Recognition of an XRE family transcriptional regulator by an antibody Fv

The target is an XRE family transcriptional regulator, or possibly one domain of it. The site is mostly helical, with short loops, and mixes charged and hydrophobic side chains.

Target sequence: MPVKEPSPHHIGRQLAAYRRARGLTQAKVGEYLNISGEAVSRLERGQVELSVSKLLQLADLYGCPADELLLAISPRPQDQDVQITSIIKALGEADKQFALEFLQTLATHLAQRK

Starting Fv: VH: EVQLVESGGGLVKPGGSLKLSCTASGFNFDFKQMSWVRQTPEKRLEWVAFINPVGNQKYYPDTVKGRFTISRDNAENTLYLQMSSLKSEDTAIYYCARLKFMAFDYWGLGTTLTVSS VL: DIQMTQSPSSLSASLGGRVTITCKASQDISIRLAWYQHKPGKGPRLLIHYVSIRMPGIPSRFSGSGSGRDYSFSISNLEPEDVATYYCLQFRRGYSFGAGTKLELK

Predicted starting complex, target first:
Amino acid sequence: MPVKEPSPHHIGRQLAAYRRARGLTQAKVGEYLNISGEAVSRLERGQVELSVSKLLQLADLYGCPADELLLAISPRPQDQDVQITSIIKALGEADKQFALEFLQTLATHLAQRK
Amino acid sequence: EVQLVESGGGLVKPGGSLKLSCTASGFNFDFKQMSWVRQTPEKRLEWVAFINPVGNQKYYPDTVKGRFTISRDNAENTLYLQMSSLKSEDTAIYYCARLKFMAFDYWGLGTTLTVSS
Amino acid sequence: DIQMTQSPSSLSASLGGRVTITCKASQDISIRLAWYQHKPGKGPRLLIHYVSIRMPGIPSRFSGSGSGRDYSFSISNLEPEDVATYYCLQFRRGYSFGAGTKLELK
Repeated sequence: MPVKEPSPHHIGRQLAAYRRARGLTQAKVGEYLNISGEAVSRLERGQVELSVSKLLQLADLYGCPADELLLAISPRPQDQDVQITSIIKALGEADKQFALEFLQTLATHLAQRK
Repeated sequence: EVQLVESGGGLVKPGGSLKLSCTASGFNFDFKQMSWVRQTPEKRLEWVAFINPVGNQKYYPDTVKGRFTISRDNAENTLYLQMSSLKSEDTAIYYCARLKFMAFDYWGLGTTLTVSS
Repeated sequence: DIQMTQSPSSLSASLGGRVTITCKASQDISIRLAWYQHKPGKGPRLLIHYVSIRMPGIPSRFSGSGSGRDYSFSISNLEPEDVATYYCLQFRRGYSFGAGTKLELK
């Protein structure tokens, strides 16, 4: 049976819906992520890849379960090596450790769901 | 350094009203969900109120819904809890708490409310 | 509402020993569970988030595990500073704390 993979536009629409429900502007989200509001617009239109680091920051900002947001944008396994390296380089030390441990915990939990 | 300082607790009679304040420093208050959590005399912890960064999403448990209102002033880095129609079971230490990844990652020292005749 | 049943209500253990505290949820909480330490005169302290993730500065002698409805928290090599009350918190639907476990040293 075909496995339905989320499109970049679907993921972007979900992020825009989360942002609007919280009353946040793209400029305010950009301030939080240390990127421009236009860069947030491109993320929400599916025009750039969303790193796991930015996803975790958005989950915190939006106050939603990080595991639910990660499931919505889960990349293919072969693409994750580059993303993990980028996450580590982009994070401060405390956030690097939390992100790595959280990803491990989530992967273990998801492997046990059958 | 993160600090959350609650104030405004006291002694009130049943049916009375009181407003708690919490001043935040050491982090970007504008970006954080905030909450009030109370500890009863029986040492139970109970979540009381939630507010998102903008202040347009507020949630309460049924025990206080309609009687308590959470609000925030982001320009003054201050969180509020307006309480009315107070009951003896509202007697507790009230903590201001910051959320991170949906858990309360920093708490103040608390302010005590006593509701008694 | 999700009810958290925490056991035991109190513990007494020797310095250097090991204790385990459990929380059982009334329904599946999908790893949305945290553990707190509370000492008199202070605000509660978040020790472990999402079942097993230690917060920065939390020693490795604190650990957690579990899934579904059943969760455990352990302290090994007990020290005098571990005298406190410990609480679990679920955050799957609203927020509910366990009733707490008071830990004392013999």

Numbering is sequential along each chain. Binder residues are marked VH or VL, and unmarked residues are the target's. All structures and binding effects here come from computation, not experiment.

1. The first replacements are VH N56K/VL Y50V. VH N56 grazes A21, R22 and G23, while VL Y50 hydrogen-bonds to D67 and the A66 backbone and rests on F102. The variant likely ranks far below the starting design. No reliable pose emerges. Valine cannot supply the tyrosine's hydrogen bonds, though the lysine may also matter.

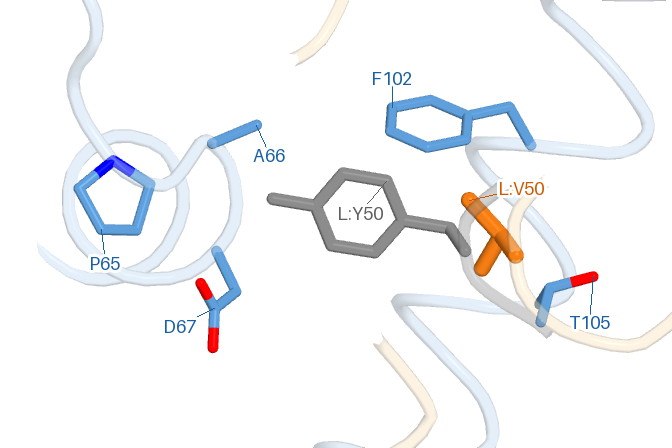
VL Y50V near A66, D67 and F102, with the old side chain gray, the new one orange and target residues blue. Dashes in these pictures mark polar contacts in a single prediction; the description keeps to bonds found in a majority of the models.

2. In VH P53V/VL S30E, the proline only brushes L61 and the serine has no steady partner. The complex is likely tighter than before, and both replacements are kept. VH V53 lies against L24 and L61, and VL E30 forms a salt bridge with R113. Either the hydrophobic contact or the charge pair could explain the gain.

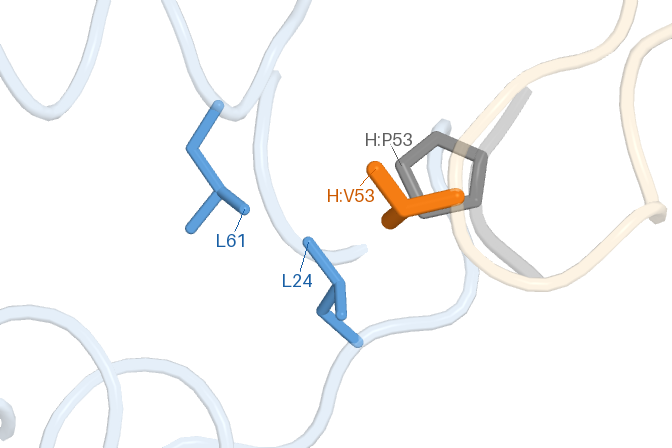
VH P53V with L24 and L61.

3. VH K100Y/F101L replaces a lysine paired with D95 and a phenylalanine touching L56, D60 and F98. The complex is predicted to strengthen, and both are carried forward. VH Y100 meets F98, while VH L101 keeps the old contacts, including a backbone hydrogen bond to D60, and adds A59. Better nonpolar packing plausibly outweighs the lost salt bridge.

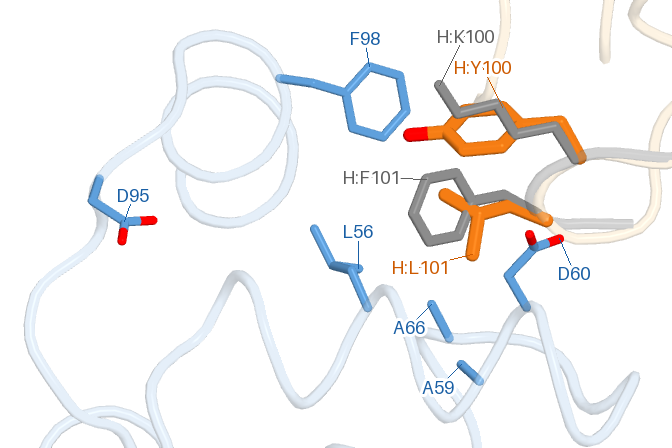
VH K100Y/F101L with L56, A59, D60, D95 and F98.

4. The binder is changed by VH V54G/L101Q, at the valine against L24 and the newly installed leucine. Severe impairment is predicted. Glycine gives up L24, and glutamine hydrogen-bonds to the L56 backbone but loses A59. The new bond apparently cannot repay the lost hydrophobic surface.

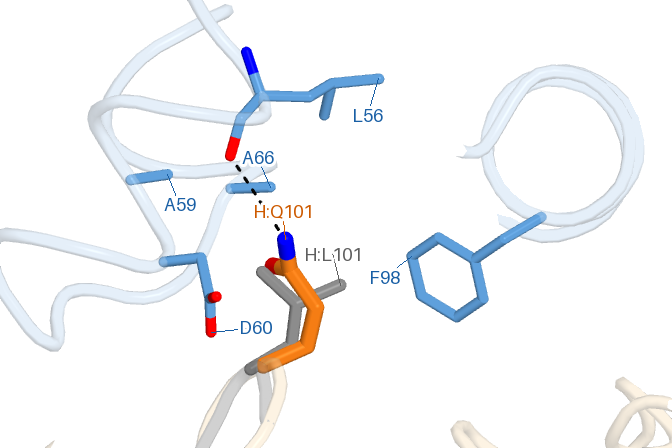
VH L101Q with L56, A59, D60 and F98.

5. Consider VH N52W/VL Y50I, where the asparagine skims R22 and the tyrosine engages A66, D67 and F102. The pair is expected to hurt binding greatly, and no dependable pose is found. Isoleucine lacks both ring and hydroxyl, and the bulky tryptophan may not fit.

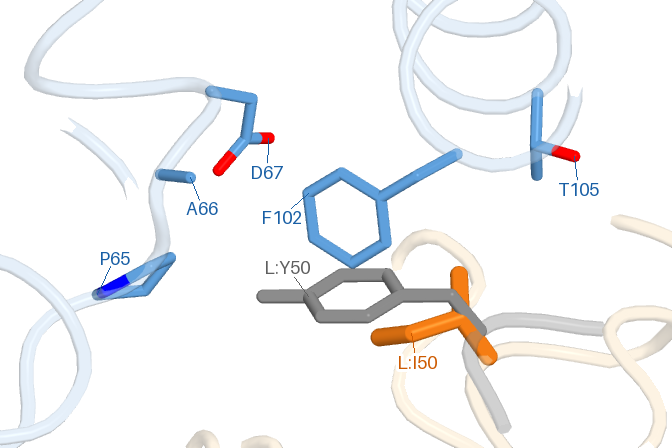
VL Y50I with A66, D67 and F102.

6. VL Y50I/I53L alters the same tyrosine along with an isoleucine lying on F98, E101 and F102. It is predicted to be highly unfavorable, again without a credible pose. Since the second replacement is conservative, suspicion falls on the missing tyrosine.

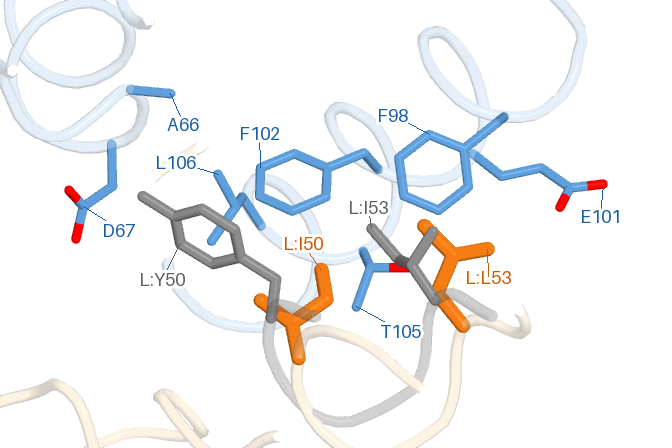
VL Y50I/I53L with A66, D67, F98, E101 and F102.

7. VH N56L/M102H replaces an asparagine that now hydrogen-bonds to the A21 backbone and a methionine covering G63, C64 and P65. The variant likely ranks far below the best design so far. Its placement is uncertain. Leucine cannot make that hydrogen bond, and histidine may follow the loop less well than flexible methionine.

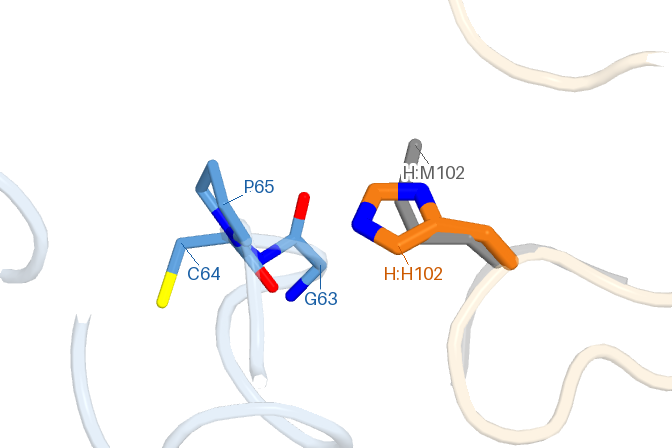
VH M102H with G63, C64 and P65.

8. VH V54I/VL I53R changes the valine on L24 and the isoleucine on F98, E101 and F102. The complex is likely much looser. VH I54 retains L24, but VL R53 holds only F98 and forms no salt bridge with E101. A long, charged side chain probably suits this aromatic patch poorly.

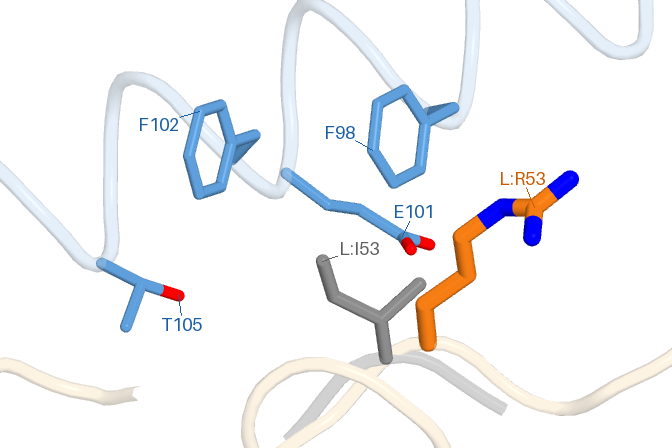
VL I53R with F98, E101 and F102.

9. In VH Q57L/VL R32G, the glutamine lightly touches A21 and R22, and the arginine contacts P65 and pairs with D67. Predicted binding stays about the same, and the pair is not adopted. VH L57 settles against R22. Glycine loses the arginine's contacts, but VL R92 takes up salt bridges with D67 and E68, which may compensate.

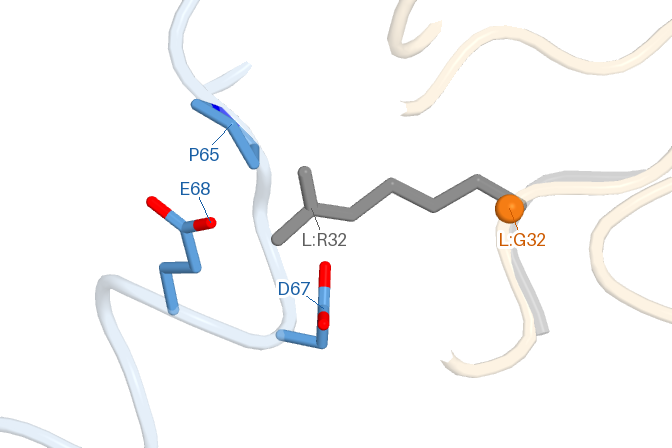
VL R32G with P65, D67 and E68.

10. Next the binder receives VH L101N/VL H49F. The leucine touches L56, A59, D60 and F98, and the framework histidine touches F98. Impairment is the predicted result. VL F49 preserves its contact, but VH N101 keeps only the backbone bond to D60, and VH Y100 loses F98. Asparagine seems too short and polar here.

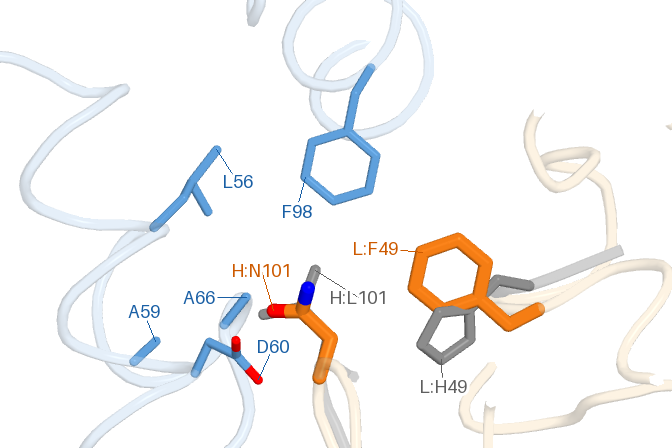
VH L101N/VL H49F with L56, A59, D60 and F98.

11. Take VH L101E/VL Y50N, which replaces the leucine beside D60 and the tyrosine bonded to A66 and D67. It is expected to hurt binding badly, and no trustworthy pose results. Glutamate would bring negative charge near D60, and asparagine probably lacks the tyrosine's reach.

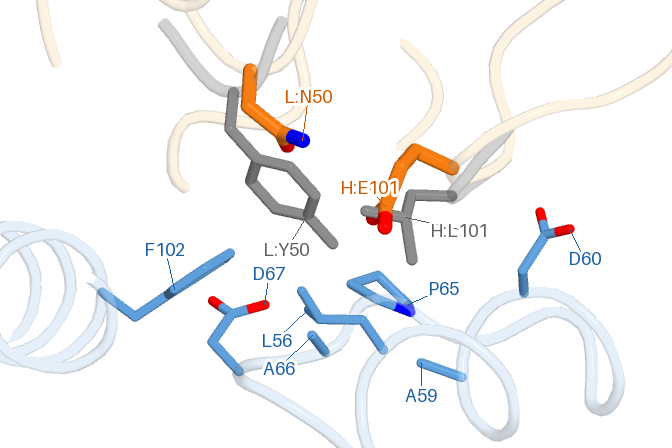
VH L101E/VL Y50N with L56, D60, A66, D67 and F102.

12. VH Y100L/L101Y exchanges two neighbors that both contact F98. The swap is predicted to be very unfavorable. VH L100 leaves F98, VH Y101 misses A59, and VH Q33 loses its hydrogen bond to the D60 backbone. The shape at each position appears to matter more than overall composition.

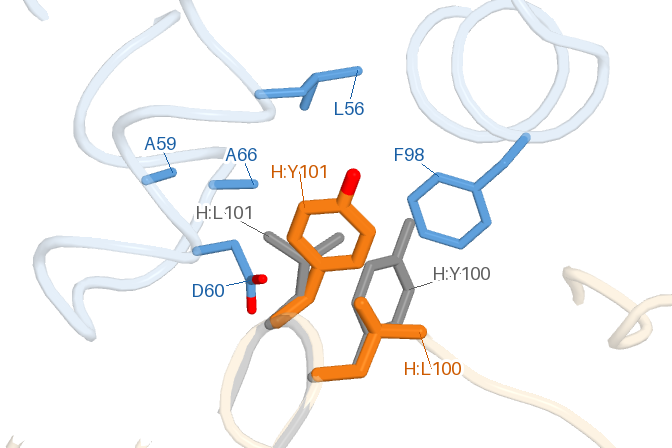
VH Y100L/L101Y with L56, A59, D60 and F98.

13. VH N28T/Q57L replaces an asparagine with no steady contact and the glutamine grazing A21 and R22. The variant likely ranks above the best design so far and takes its place. VH T28 finds no partner, while VH L57 again leans on R22, perhaps along its aliphatic stem. This is the visible candidate for the gain, but an indirect effect of threonine remains possible.

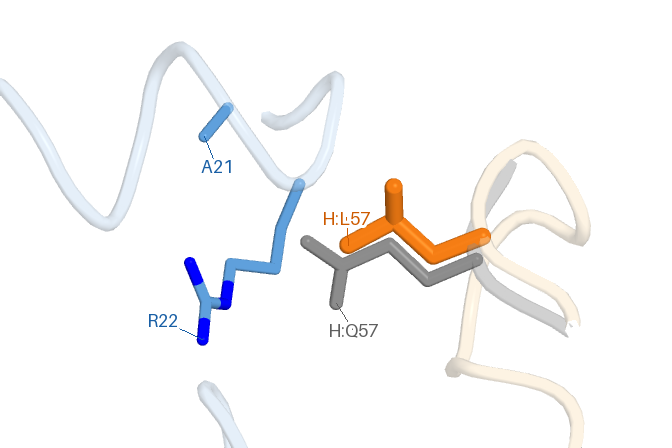
VH Q57L with A21 and R22.

14. In VH D30E/VL Y95W, the aspartate pairs with K28 and the tyrosine makes no lasting contact. The complex is likely looser. VH E30 keeps the salt bridge but comes close to E31, and VL W95 gains nothing. The longer acid may incur repulsion.

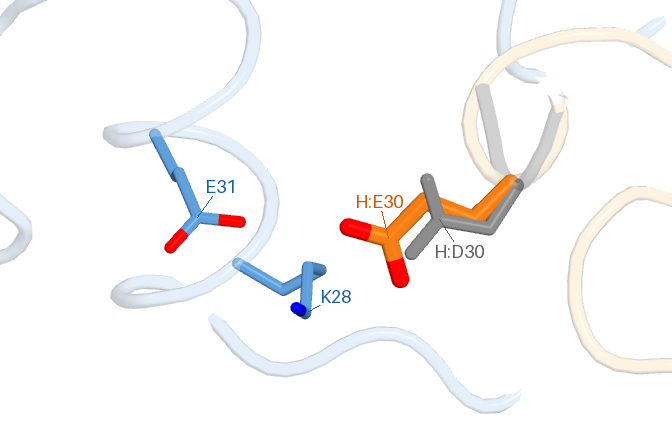
VH D30E with K28 and E31.

15. VH F31S/VL S52L replaces a ring lying across K28, E31 and Y32 and a serine hydrogen-bonded to T105. The modelled complex weakens sharply. VH S31 reaches only Y32, and VL L52 touches T105 without the bond. Both losses may contribute.

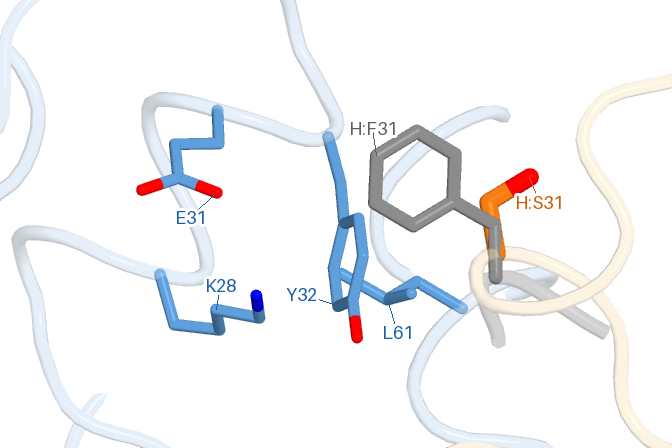
VH F31S with K28, E31, Y32 and L61.

16. The binder is changed by VH L57W/VL Y50V, at the leucine on R22 and the tyrosine on A66, D67 and F102. Severe impairment is expected. VH W57 keeps R22 and bonds to the A21 backbone, while VH N56 loses its bond there. VL V50 retains only F102, again suggesting that hydrophobic contact alone cannot replace the tyrosine.

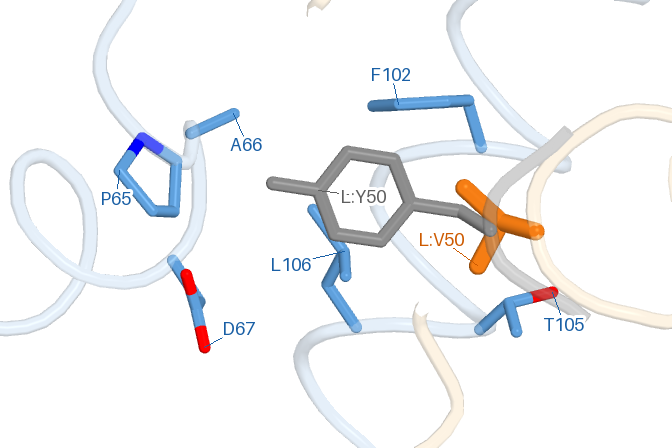
VL Y50V with A66, D67 and F102.

17. Consider VH N56S/VL S52D, whose original residues hydrogen-bond to the A21 backbone and T105, respectively. The pair is predicted to hurt binding greatly. Without a reliable pose the cause is unclear, though serine may be too short and aspartate's charge unwelcome.

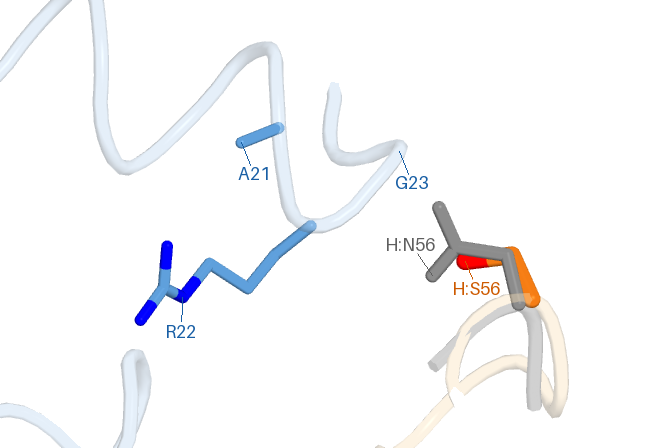
VH N56S, laid onto the earlier design's pose, with A21, R22 and G23.

The best design overall comes from step 13 and carries VH N28T/P53V/Q57L/K100Y/F101L and VL S30E. It is predicted to bind far better than the start, with moderate confidence in the modelled interface.

Final Fv: VH: EVQLVESGGGLVKPGGSLKLSCTASGFTFDFKQMSWVRQTPEKRLEWVAFINVVGNLKYYPDTVKGRFTISRDNAENTLYLQMSSLKSEDTAIYYCARLYLMAFDYWGLGTTLTVSS VL: DIQMTQSPSSLSASLGGRVTITCKASQDIEIRLAWYQHKPGKGPRLLIHYVSIRMPGIPSRFSGSGSGRDYSFSISNLEPEDVATYYCLQFRRGYSFGAGTKLELK

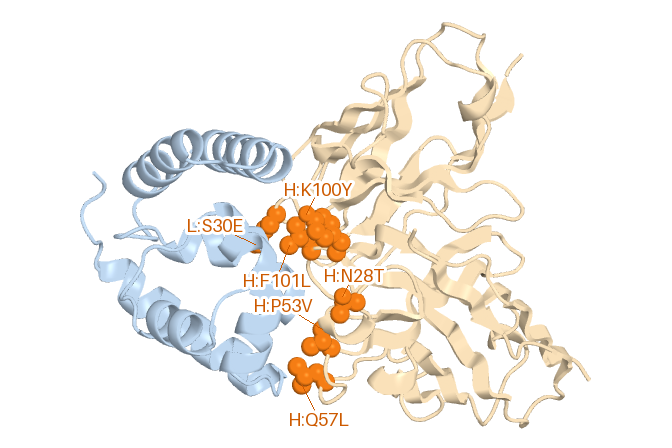
The final complex, with the target pale blue, the binder pale orange and side chains that differ from the start as orange spheres.

Because replacements come in pairs, individual preferences remain inferences. The predictions favor aliphatic side chains at VH V53 and V54 against L24, VH L57 against R22, VH L101 against L56 and A59, and VH M102 along the G63–P65 loop. They favor VH Y100 and VL I53 on F98, and the ring of VH F31 across K28, E31 and Y32.

Among polar contacts, they favor keeping VL Y50, which combines ring contact with hydrogen bonds to A66 and D67, along with the hydrogen bonds of VH N56 and VL S52. Complementary charges come from VH D30 at K28, VH K32 at D60 and an arginine near D67. The value of VL E30 is less clear, since it ends up near D67 without its bridge to R113.

The predictions argue against losing the VL Y50 tyrosine, putting polar side chains at VH 101 or charge at VL 53, shrinking VH F31 or V54, and extending an acid toward E31.